# Fitting a nanobody to a cyclic nucleotide-binding protein

A surface that mixes oily side chains with acidic ones poses a double problem: a binder has to cover the first kind without stranding the second away from water or a polar partner. This site, on a cyclic nucleotide-binding domain-containing protein from Desulfosarcina, spread both kinds across helices and strands.

Target: MKEKAEGWEIHITEMDLFTGLDLNVMGEIADNACEEASYPGGTLIFNEGDTATALFILVHGTVELKIGGEKTVYRLNGQSDIFGWSSLVENGTYTATAVAASDIQAIKIDARKMNRVFNGHPAFGLTVYRRLSAVFNKRLSSIYHRFLSV

Starting nanobody: QVQLVESGGGLVQAGGSLRLSCAASESSFMFYAIGWFRQAPGPEREFVATISFLGKRTYYRNSVKGRFTISRDNAKNTVYLQMNNMKPEDTAVYYCAATRINRLTRPEDYDYWGQGTQVTVSS

Computed backbone of the complex, before any changes:
């Protein structure tokens, strides 16, 4: 098993997704799909295999992503890193367990509500999903290159 | 990096109103809690009000509660401080400041600061 999985060198932040996009639509997302979330250190945020209903922007603190209940495959350290991406996949489940490794503050985004905003602003939504696709393509390519070098 | 610019300061008669604005150009601005602080003659910056990231919660210094209202317009990347029924003791340089953590009231907890705008309340 690889020690560093899922494109560990390629982070995505809220800036990667939303830079230069319409602030009115950003305001609609903030108003209609987002809420503040705070978790004390040690809190389970979501479990691997759970139905994925939200994604998170990590504002402050550290989150660990674990597979198999034991192995930390990734650590996120604040500064608007995004986790919980499976919530944007149709019928998605979380592919890792997320644990607060410190006290954290995050923005929790309800995926269904955000997609409802996108339905009213399809060009905005298309841009966001194209940016996401580009990040996942880079992660996949990075994994293939690392796999072939072993 | 957040760059903050205050505006709306000036001279106002006691009992009057002013509205301060704190603007940023970065789309990430809505992900910061924003505080207003003021500094009268003397060394300390005094907490006035703060608004959570996303704008869903507000907190006020007791002496301004009911007179001042903090709000934000995420579509304009702007936070406002509406100051009503102003008193001579409200005279100060007003600063906006940004932090990643909601509900903080101490100046040392804020990471980014504007340059300030003078507010003067005359009798």
């Amino acid at each position: 098993m690889k020690e560093k999985a899922e494109g560990w060198e390629i982070h995505i932040t809220e800036m990667d997704l939303f830079t230069g996009l319409d602030l009115n639509v950003m305001g609609e997302i903030a108003d209609n799909a987002c809420e503040e979330a705070s978790y004390p250190g040690g809190t389970l945020i979501f479990n691997e295999g759970d139905t994925a209903t939200a994604l998170f922007i990590l504002v402050h603190g550290t989150v660990e992503l674990k597979i198999g209940g034991e192995k930390t495959v990734y650590r996120l350290n604040g500064q608007s890193d995004i986790f919980g991406w499976s919530s944007l996949v149709e019928n998605g489940t979380y592919t890792a367990t997320a644990v607060a490794a410190s006290d954290i503050q995050a923005i929790k985004i309800d995926a269904r509500k955000m997609n409802r905003v996108f339905n009213g602003h399809p060009a905005f939504g298309l841009t966001v999903y194209r940016r996401l696709s580009a990040v996942f393509n880079k992660r996949l390519s990075s994994i293939y290159h690392r796999f072939l070098s072993v | 990096q957040v760059q903050l610019v205050e505006s709306g300061g000036g001279l106002v008669q006691a009992g009057g109103s002013l509205r301060l604005s704190c603007a940023a150009s970065e789309s990430s601005f809505m992900f910061y809690a924003i505080g207003w602080f003021r500094q009268a003659p003397g060394p300390e910056r005094e907490f006035v009000a703060t608004i959570s990231f996303l704008g869903k919660r507000t907190y006020y210094r007791n002496s301004v509660k009911g007179r001042f209202t903090i709000s934000r317009d995420n579509a304009k990347n702007t936070v406002y401080l509406q100051m009503n029924n102003m008193k001579p003791e409200d005279t100060a340089v007003y600063y906006c400041a940004a932090t990643r953590i909601n509900r903080l009231t101490r100046p040392e907890d804020y990471d980014y600061w504007g340059q300030g705008t003078q507010v003067t309340v005359s009798s």

Every verdict on binding here traced back to a predicted interface, so structures and outcomes alike were computed, not measured. Residues were numbered sequentially along each chain, with no antibody scheme.

Of the nanobody's three binding loops, CDR1 began mostly against the helices, while CDR2 and CDR3 met the strands. A script made each mutant from the working design, meaning the best so far.

Mutant 1. L54Y enlarged a CDR2 leucine that lay against target A30, C34, E35 and I107, and I101F enlarged a CDR3 isoleucine resting on target H60. The pair ranked far lower than the starting design. No reliable pose emerged, though one or both rings may have been too bulky.

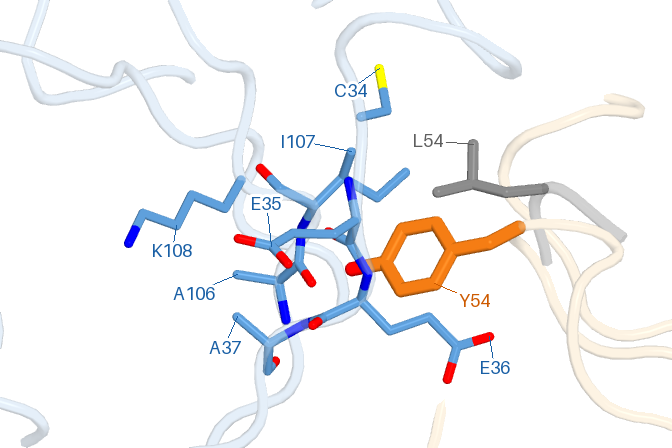
L54Y overlaid on the earlier pose near target C34, E35 and I107, with the old side chain gray, the new one orange and target residues blue. In every panel, a dashed line is a polar contact in that particular model; the description keeps to bonds found in a majority of the models.

Mutant 2. S28K put a positive charge on a CDR1 position touching target E14, while L54V shortened the leucine beside target C34 and I107. This mutant underperformed in silico and could not be placed with confidence. Valine may have lacked leucine's reach, but lysine could also have been responsible.

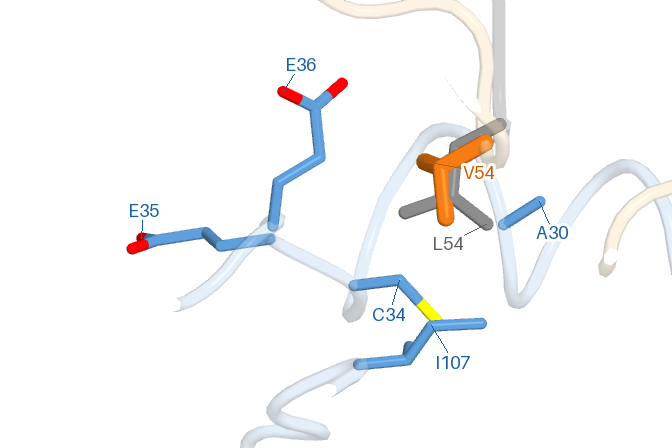
L54V beside target A30, C34, E35 and I107.

Mutant 3. R57K changed a CDR2 arginine that grazed target E36. R100Q replaced a CDR3 arginine that leaned on target V59 and hydrogen-bonded to S80. The result ranked much lower. Its pose was uncertain, but binder R100 had more contacts to lose, making glutamine the likelier cause.

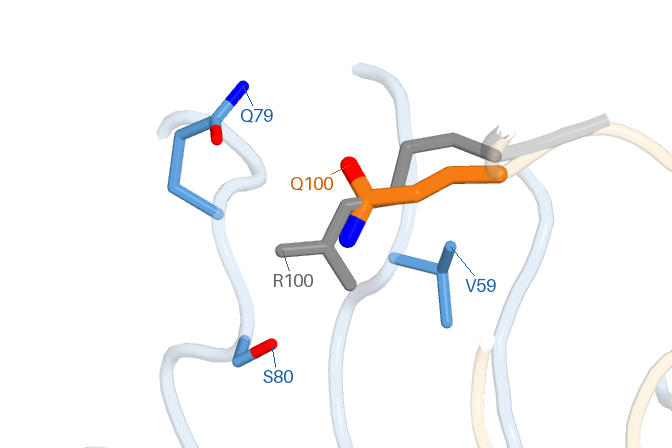
R100Q overlaid on the earlier pose near target V59 and S80.

Mutant 4. S28T added a methyl group next to target E14, and I101R put a long, charged side chain where isoleucine met target H60. The ranking was about level, and neither mutation was kept. Threonine reached target M15 and F18 as well as E14, whereas arginine only brushed target H60 and Q105. Target E36 gained a salt bridge to binder R57 but lost its hydrogen bond to binder N102, so gains and losses may have cancelled.

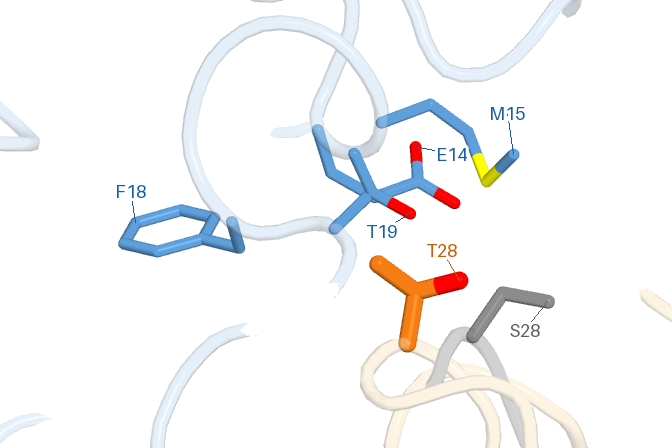
S28T beside target E14, M15 and F18.

Mutant 5. F53P removed a CDR2 ring that lay on target E36 and I107, and I101R again replaced the isoleucine at target H60. Together they underperformed badly in silico, with no dependable pose. Since I101R had been tolerated in mutant 4, suspicion fell on proline, which both removes aromatic surface and constrains the backbone.

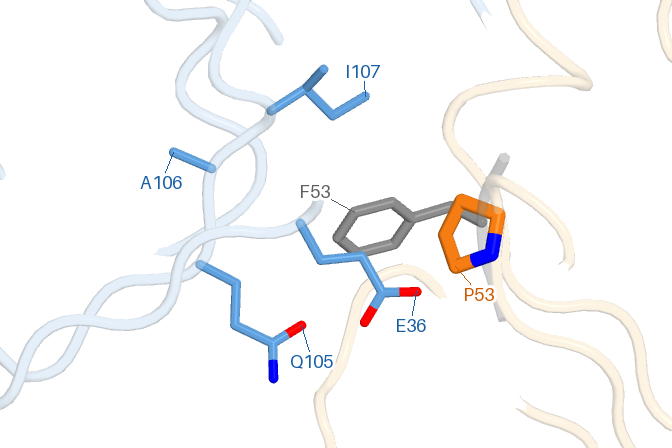
F53P overlaid on the earlier pose near target E36 and I107.

Mutant 6. S28K replaced the serine at target E14, this time with L54F at the leucine touching target A30, C34, E35 and I107. The mutant ranked far lower. Its placement was unresolved, but the result echoed L54Y and hinted that this position had little room for a ring.

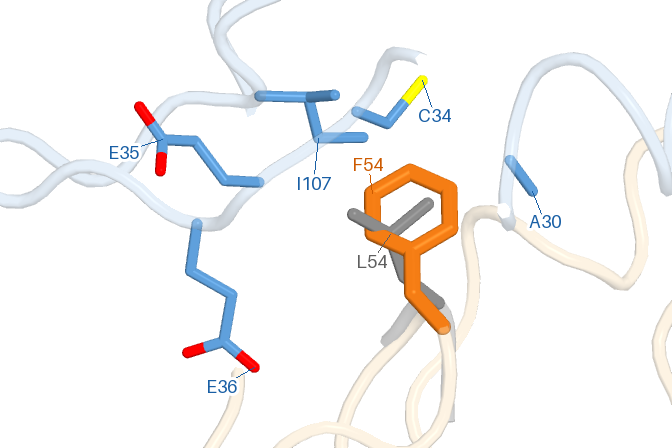
L54F beside target A30, C34, E35 and I107.

Mutant 7. S52P removed a CDR2 hydroxyl that hydrogen-bonded to target E36, and R57S shortened the arginine skimming the same glutamate. This combination ranked lower. Without a trustworthy pose, a lost hydrogen bond and a distorted loop both remained plausible.

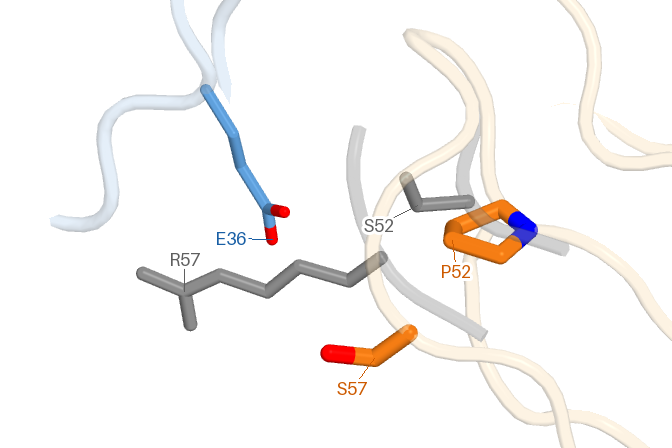
S52P and R57S beside target E36.

Mutant 8. S52A also deleted the hydroxyl bonded to target E36, while L54E put an acid in place of the leucine against target C34, E35 and I107. The ranking fell steeply. No clear pose was found, though a new negative charge beside target E35 and E36 would be expected to meet repulsion.

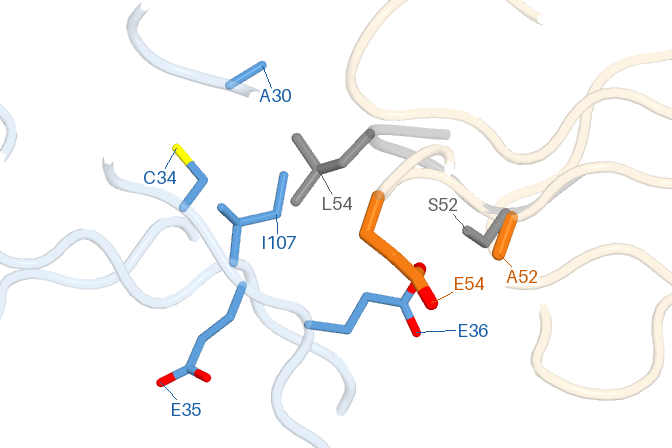
L54E and S52A overlaid on the earlier pose near target E35, E36 and I107.

Mutant 9. K56D reversed the charge of a CDR2 lysine that hydrogen-bonded to the backbone of target C34, and I101F replaced the isoleucine at target H60. They underperformed by a wide margin in silico, and the geometry was uncertain. Aspartate cannot donate lysine's hydrogen bond, although I101F, shared with mutant 1, may have contributed.

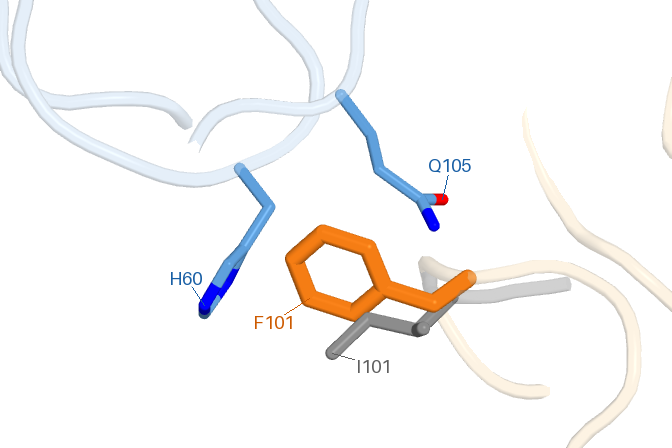
I101F overlaid on the earlier pose near target H60 and Q105.

Mutant 10. S27R lengthened a CDR1 serine in faint contact with target F18, T19 and L23, and K56R exchanged the lysine bonded to the backbone of target C34. This mutant ranked higher and became the working design. Binder R27 formed a salt bridge with target E14 and touched M15. Binder R56 kept the C34 bond, lay against target E36 and bonded to it through its own backbone, as did binder L54. Some contacts disappeared, including binder N102's bond to target E36. Arginine probably suited these acidic surroundings, but neither mutation was tested alone.

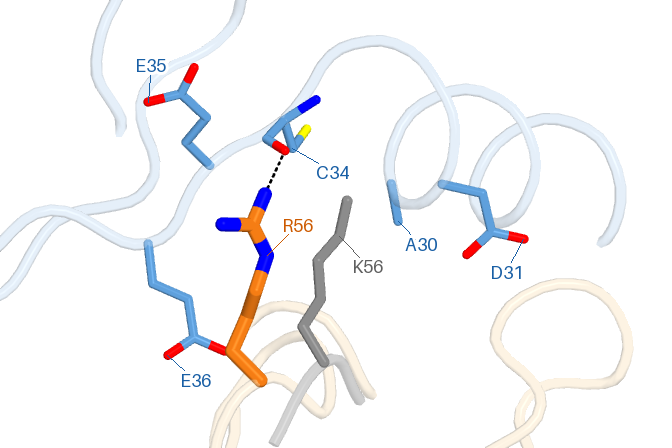
K56R beside target C34, E35 and E36.

Mutant 11. In CDR1, F29W enlarged a phenylalanine with no lasting target contact, and F31L shrank one that covered target E14, M26, I57 and I107. The pair outperformed the working design in silico and was carried forward with both arginines. Binder W29 nestled against target M26, I29, C34, I57 and I107, and its backbone bonded to E14. Binder L31 kept only the E14 contact, while binder S28 and N102 gained hydrogen bonds to target E14 and Q105, respectively. Tryptophan appeared to take over the hydrophobic patch, perhaps because the smaller leucine made room.

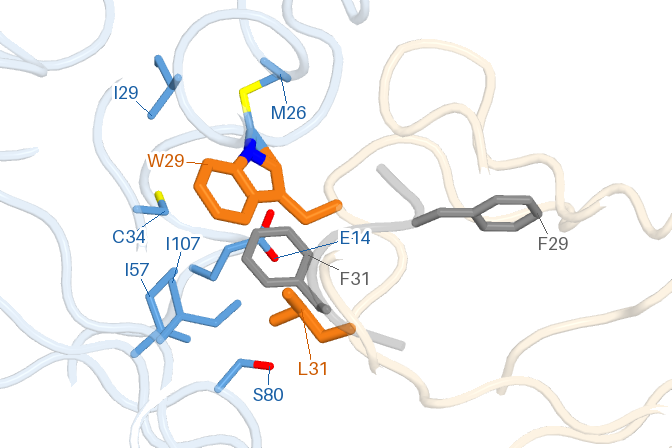
F29W and F31L beside target E14, M26, I29, I57 and I107.

Mutant 12. E26F changed a CDR1 glutamate without a steady target partner, and F53A stripped away a ring that now spanned target E36, V59, Q105, A106 and I107. The mutant ranked far below the new working design. It had no reliable pose, but losing that broad contact was the simplest explanation.

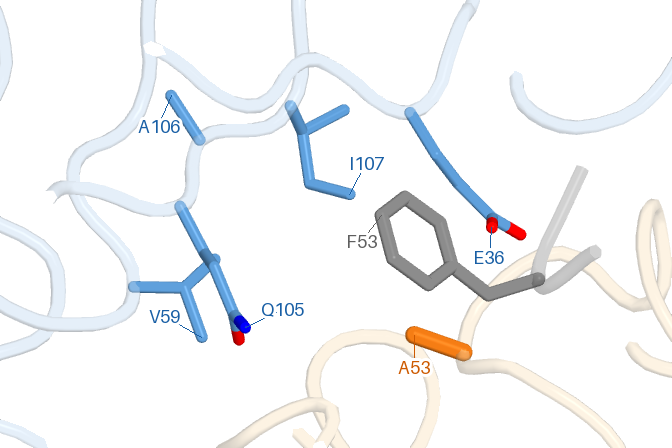
F53A beside target E36, V59, Q105 and I107.

Mutant 13. F53W enlarged that same ring, while R56F replaced the arginine now hydrogen-bonded to the backbones of target A30 and C34. These mutations underperformed heavily in silico, leaving the pose in doubt. Phenylalanine's side chain could not have made those bonds, and tryptophan may have crowded the strands.

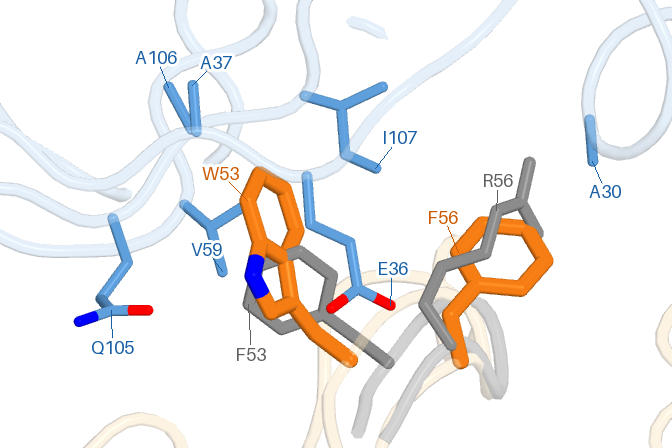
R56F and F53W overlaid on the earlier pose near target A30, E36 and I107.

Mutant 14. S28T altered the serine bonded to target E14, and W29F restored phenylalanine where tryptophan covered the hydrophobic patch. The result ranked lower. Threonine held no steady contact, and phenylalanine reached only target M26. The smaller ring probably left the patch underfilled, though the lost serine bond may also have mattered.

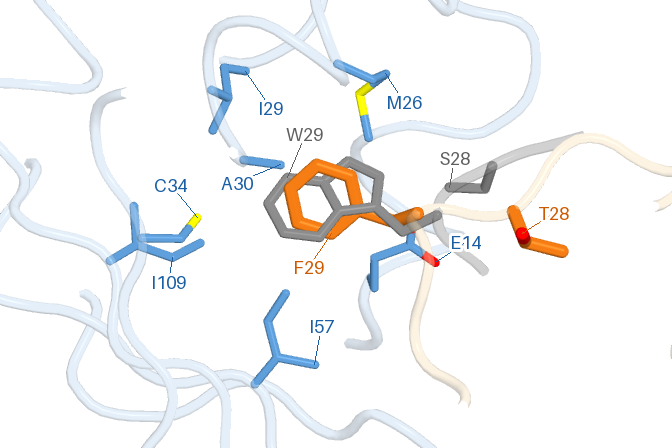
W29F and S28T beside target E14, M26, I29 and I57.

Mutant 15. R27Q neutralized an arginine that by now only skimmed target G20, L21 and L23, and L31W enlarged the leucine on target E14. This mutant ranked much lower. Glutamine found no stable partner, while binder W31 bonded to target E14 and touched M26, I57 and I107. Binder S28 and N102 lost their hydrogen bonds to target E14 and Q105. These mixed changes did not readily explain so large a drop.

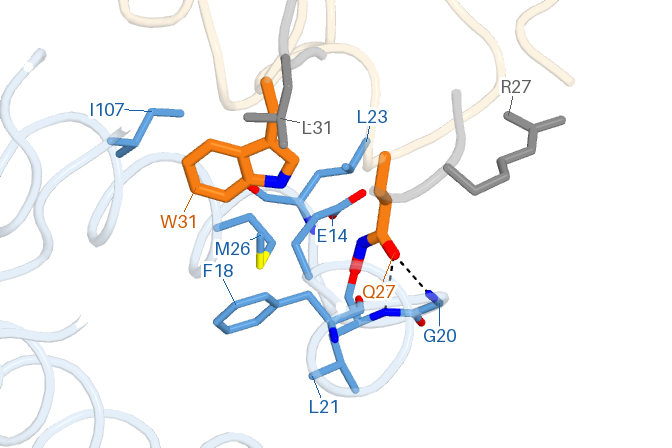
L31W and R27Q beside target E14, L23, M26 and I107.

Mutant 16. L31N and I101S put small polar residues in place of the leucine on target E14 and the isoleucine on target H60. In silico, the pair underperformed sharply. No convincing pose emerged, but one or both positions may have needed nonpolar surface.

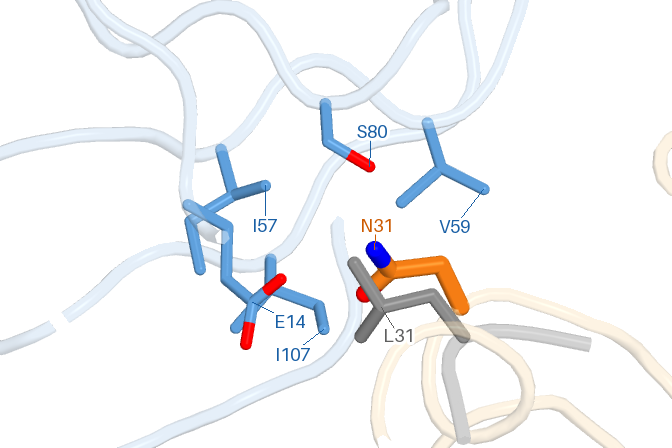
L31N overlaid on the earlier pose near target E14, I57 and I107.

Mutant 17. W29Y swapped the tryptophan on the hydrophobic patch for a smaller, more polar ring. L54I moved the branch point of the leucine against target C34, E35, E36 and I107. The mutant ranked lower. Tyrosine made no persistent contact, and isoleucine lost target I107 while keeping the rest. New hydrogen bonds from binder R56 and N74 to target D31 apparently did not repay the lost packing.

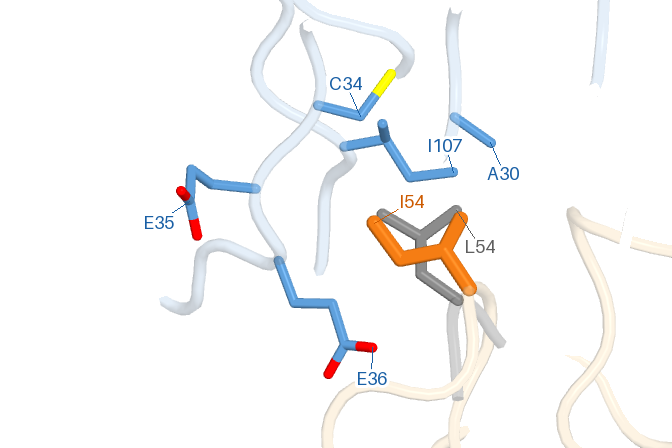
L54I beside target C34, E35, E36 and I107.

The best design overall was mutant 11, carrying S27R, F29W, F31L and K56R. It ranked far higher than the start, and its interface was predicted with moderate confidence.

Final nanobody: QVQLVESGGGLVQAGGSLRLSCAASERSWMLYAIGWFRQAPGPEREFVATISFLGRRTYYRNSVKGRFTISRDNAKNTVYLQMNNMKPEDTAVYYCAATRINRLTRPEDYDYWGQGTQVTVSS

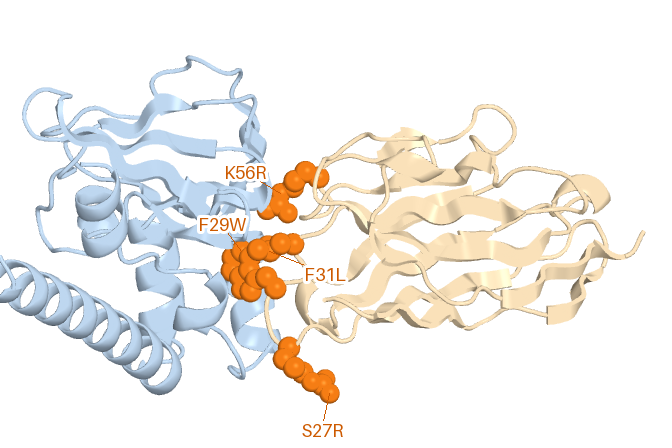
The final complex, with the target pale blue, the binder pale orange and the side chains changed from the start as orange spheres.

For this target, the predictions favored closely fitted hydrophobic side chains: tryptophan at binder position 29 over target M26, I29, C34, I57 and I107, leucine nearby at 31, and binder F53 and L54 against the strands. They also favored hydrogen-bond donors around the acids, with binder S28 and the W29 backbone serving target E14, and binder S52 and the CDR2 backbone serving target E36. Binder R56 supplied bonds to the target backbone, while the role of binder R27 was less clear. In CDR3, R100, I101 and N102 met target V59, H60 and Q105, respectively.

The predictions disfavored mutants with proline at binder position 52 or 53, an acid at 54 or 56, a smaller ring at 29, tryptophan or asparagine at 31, phenylalanine at 56 or 101, or any tested replacement of F53, L54 or R100. Because every mutation came with a partner, each of these single-position preferences remained an inference.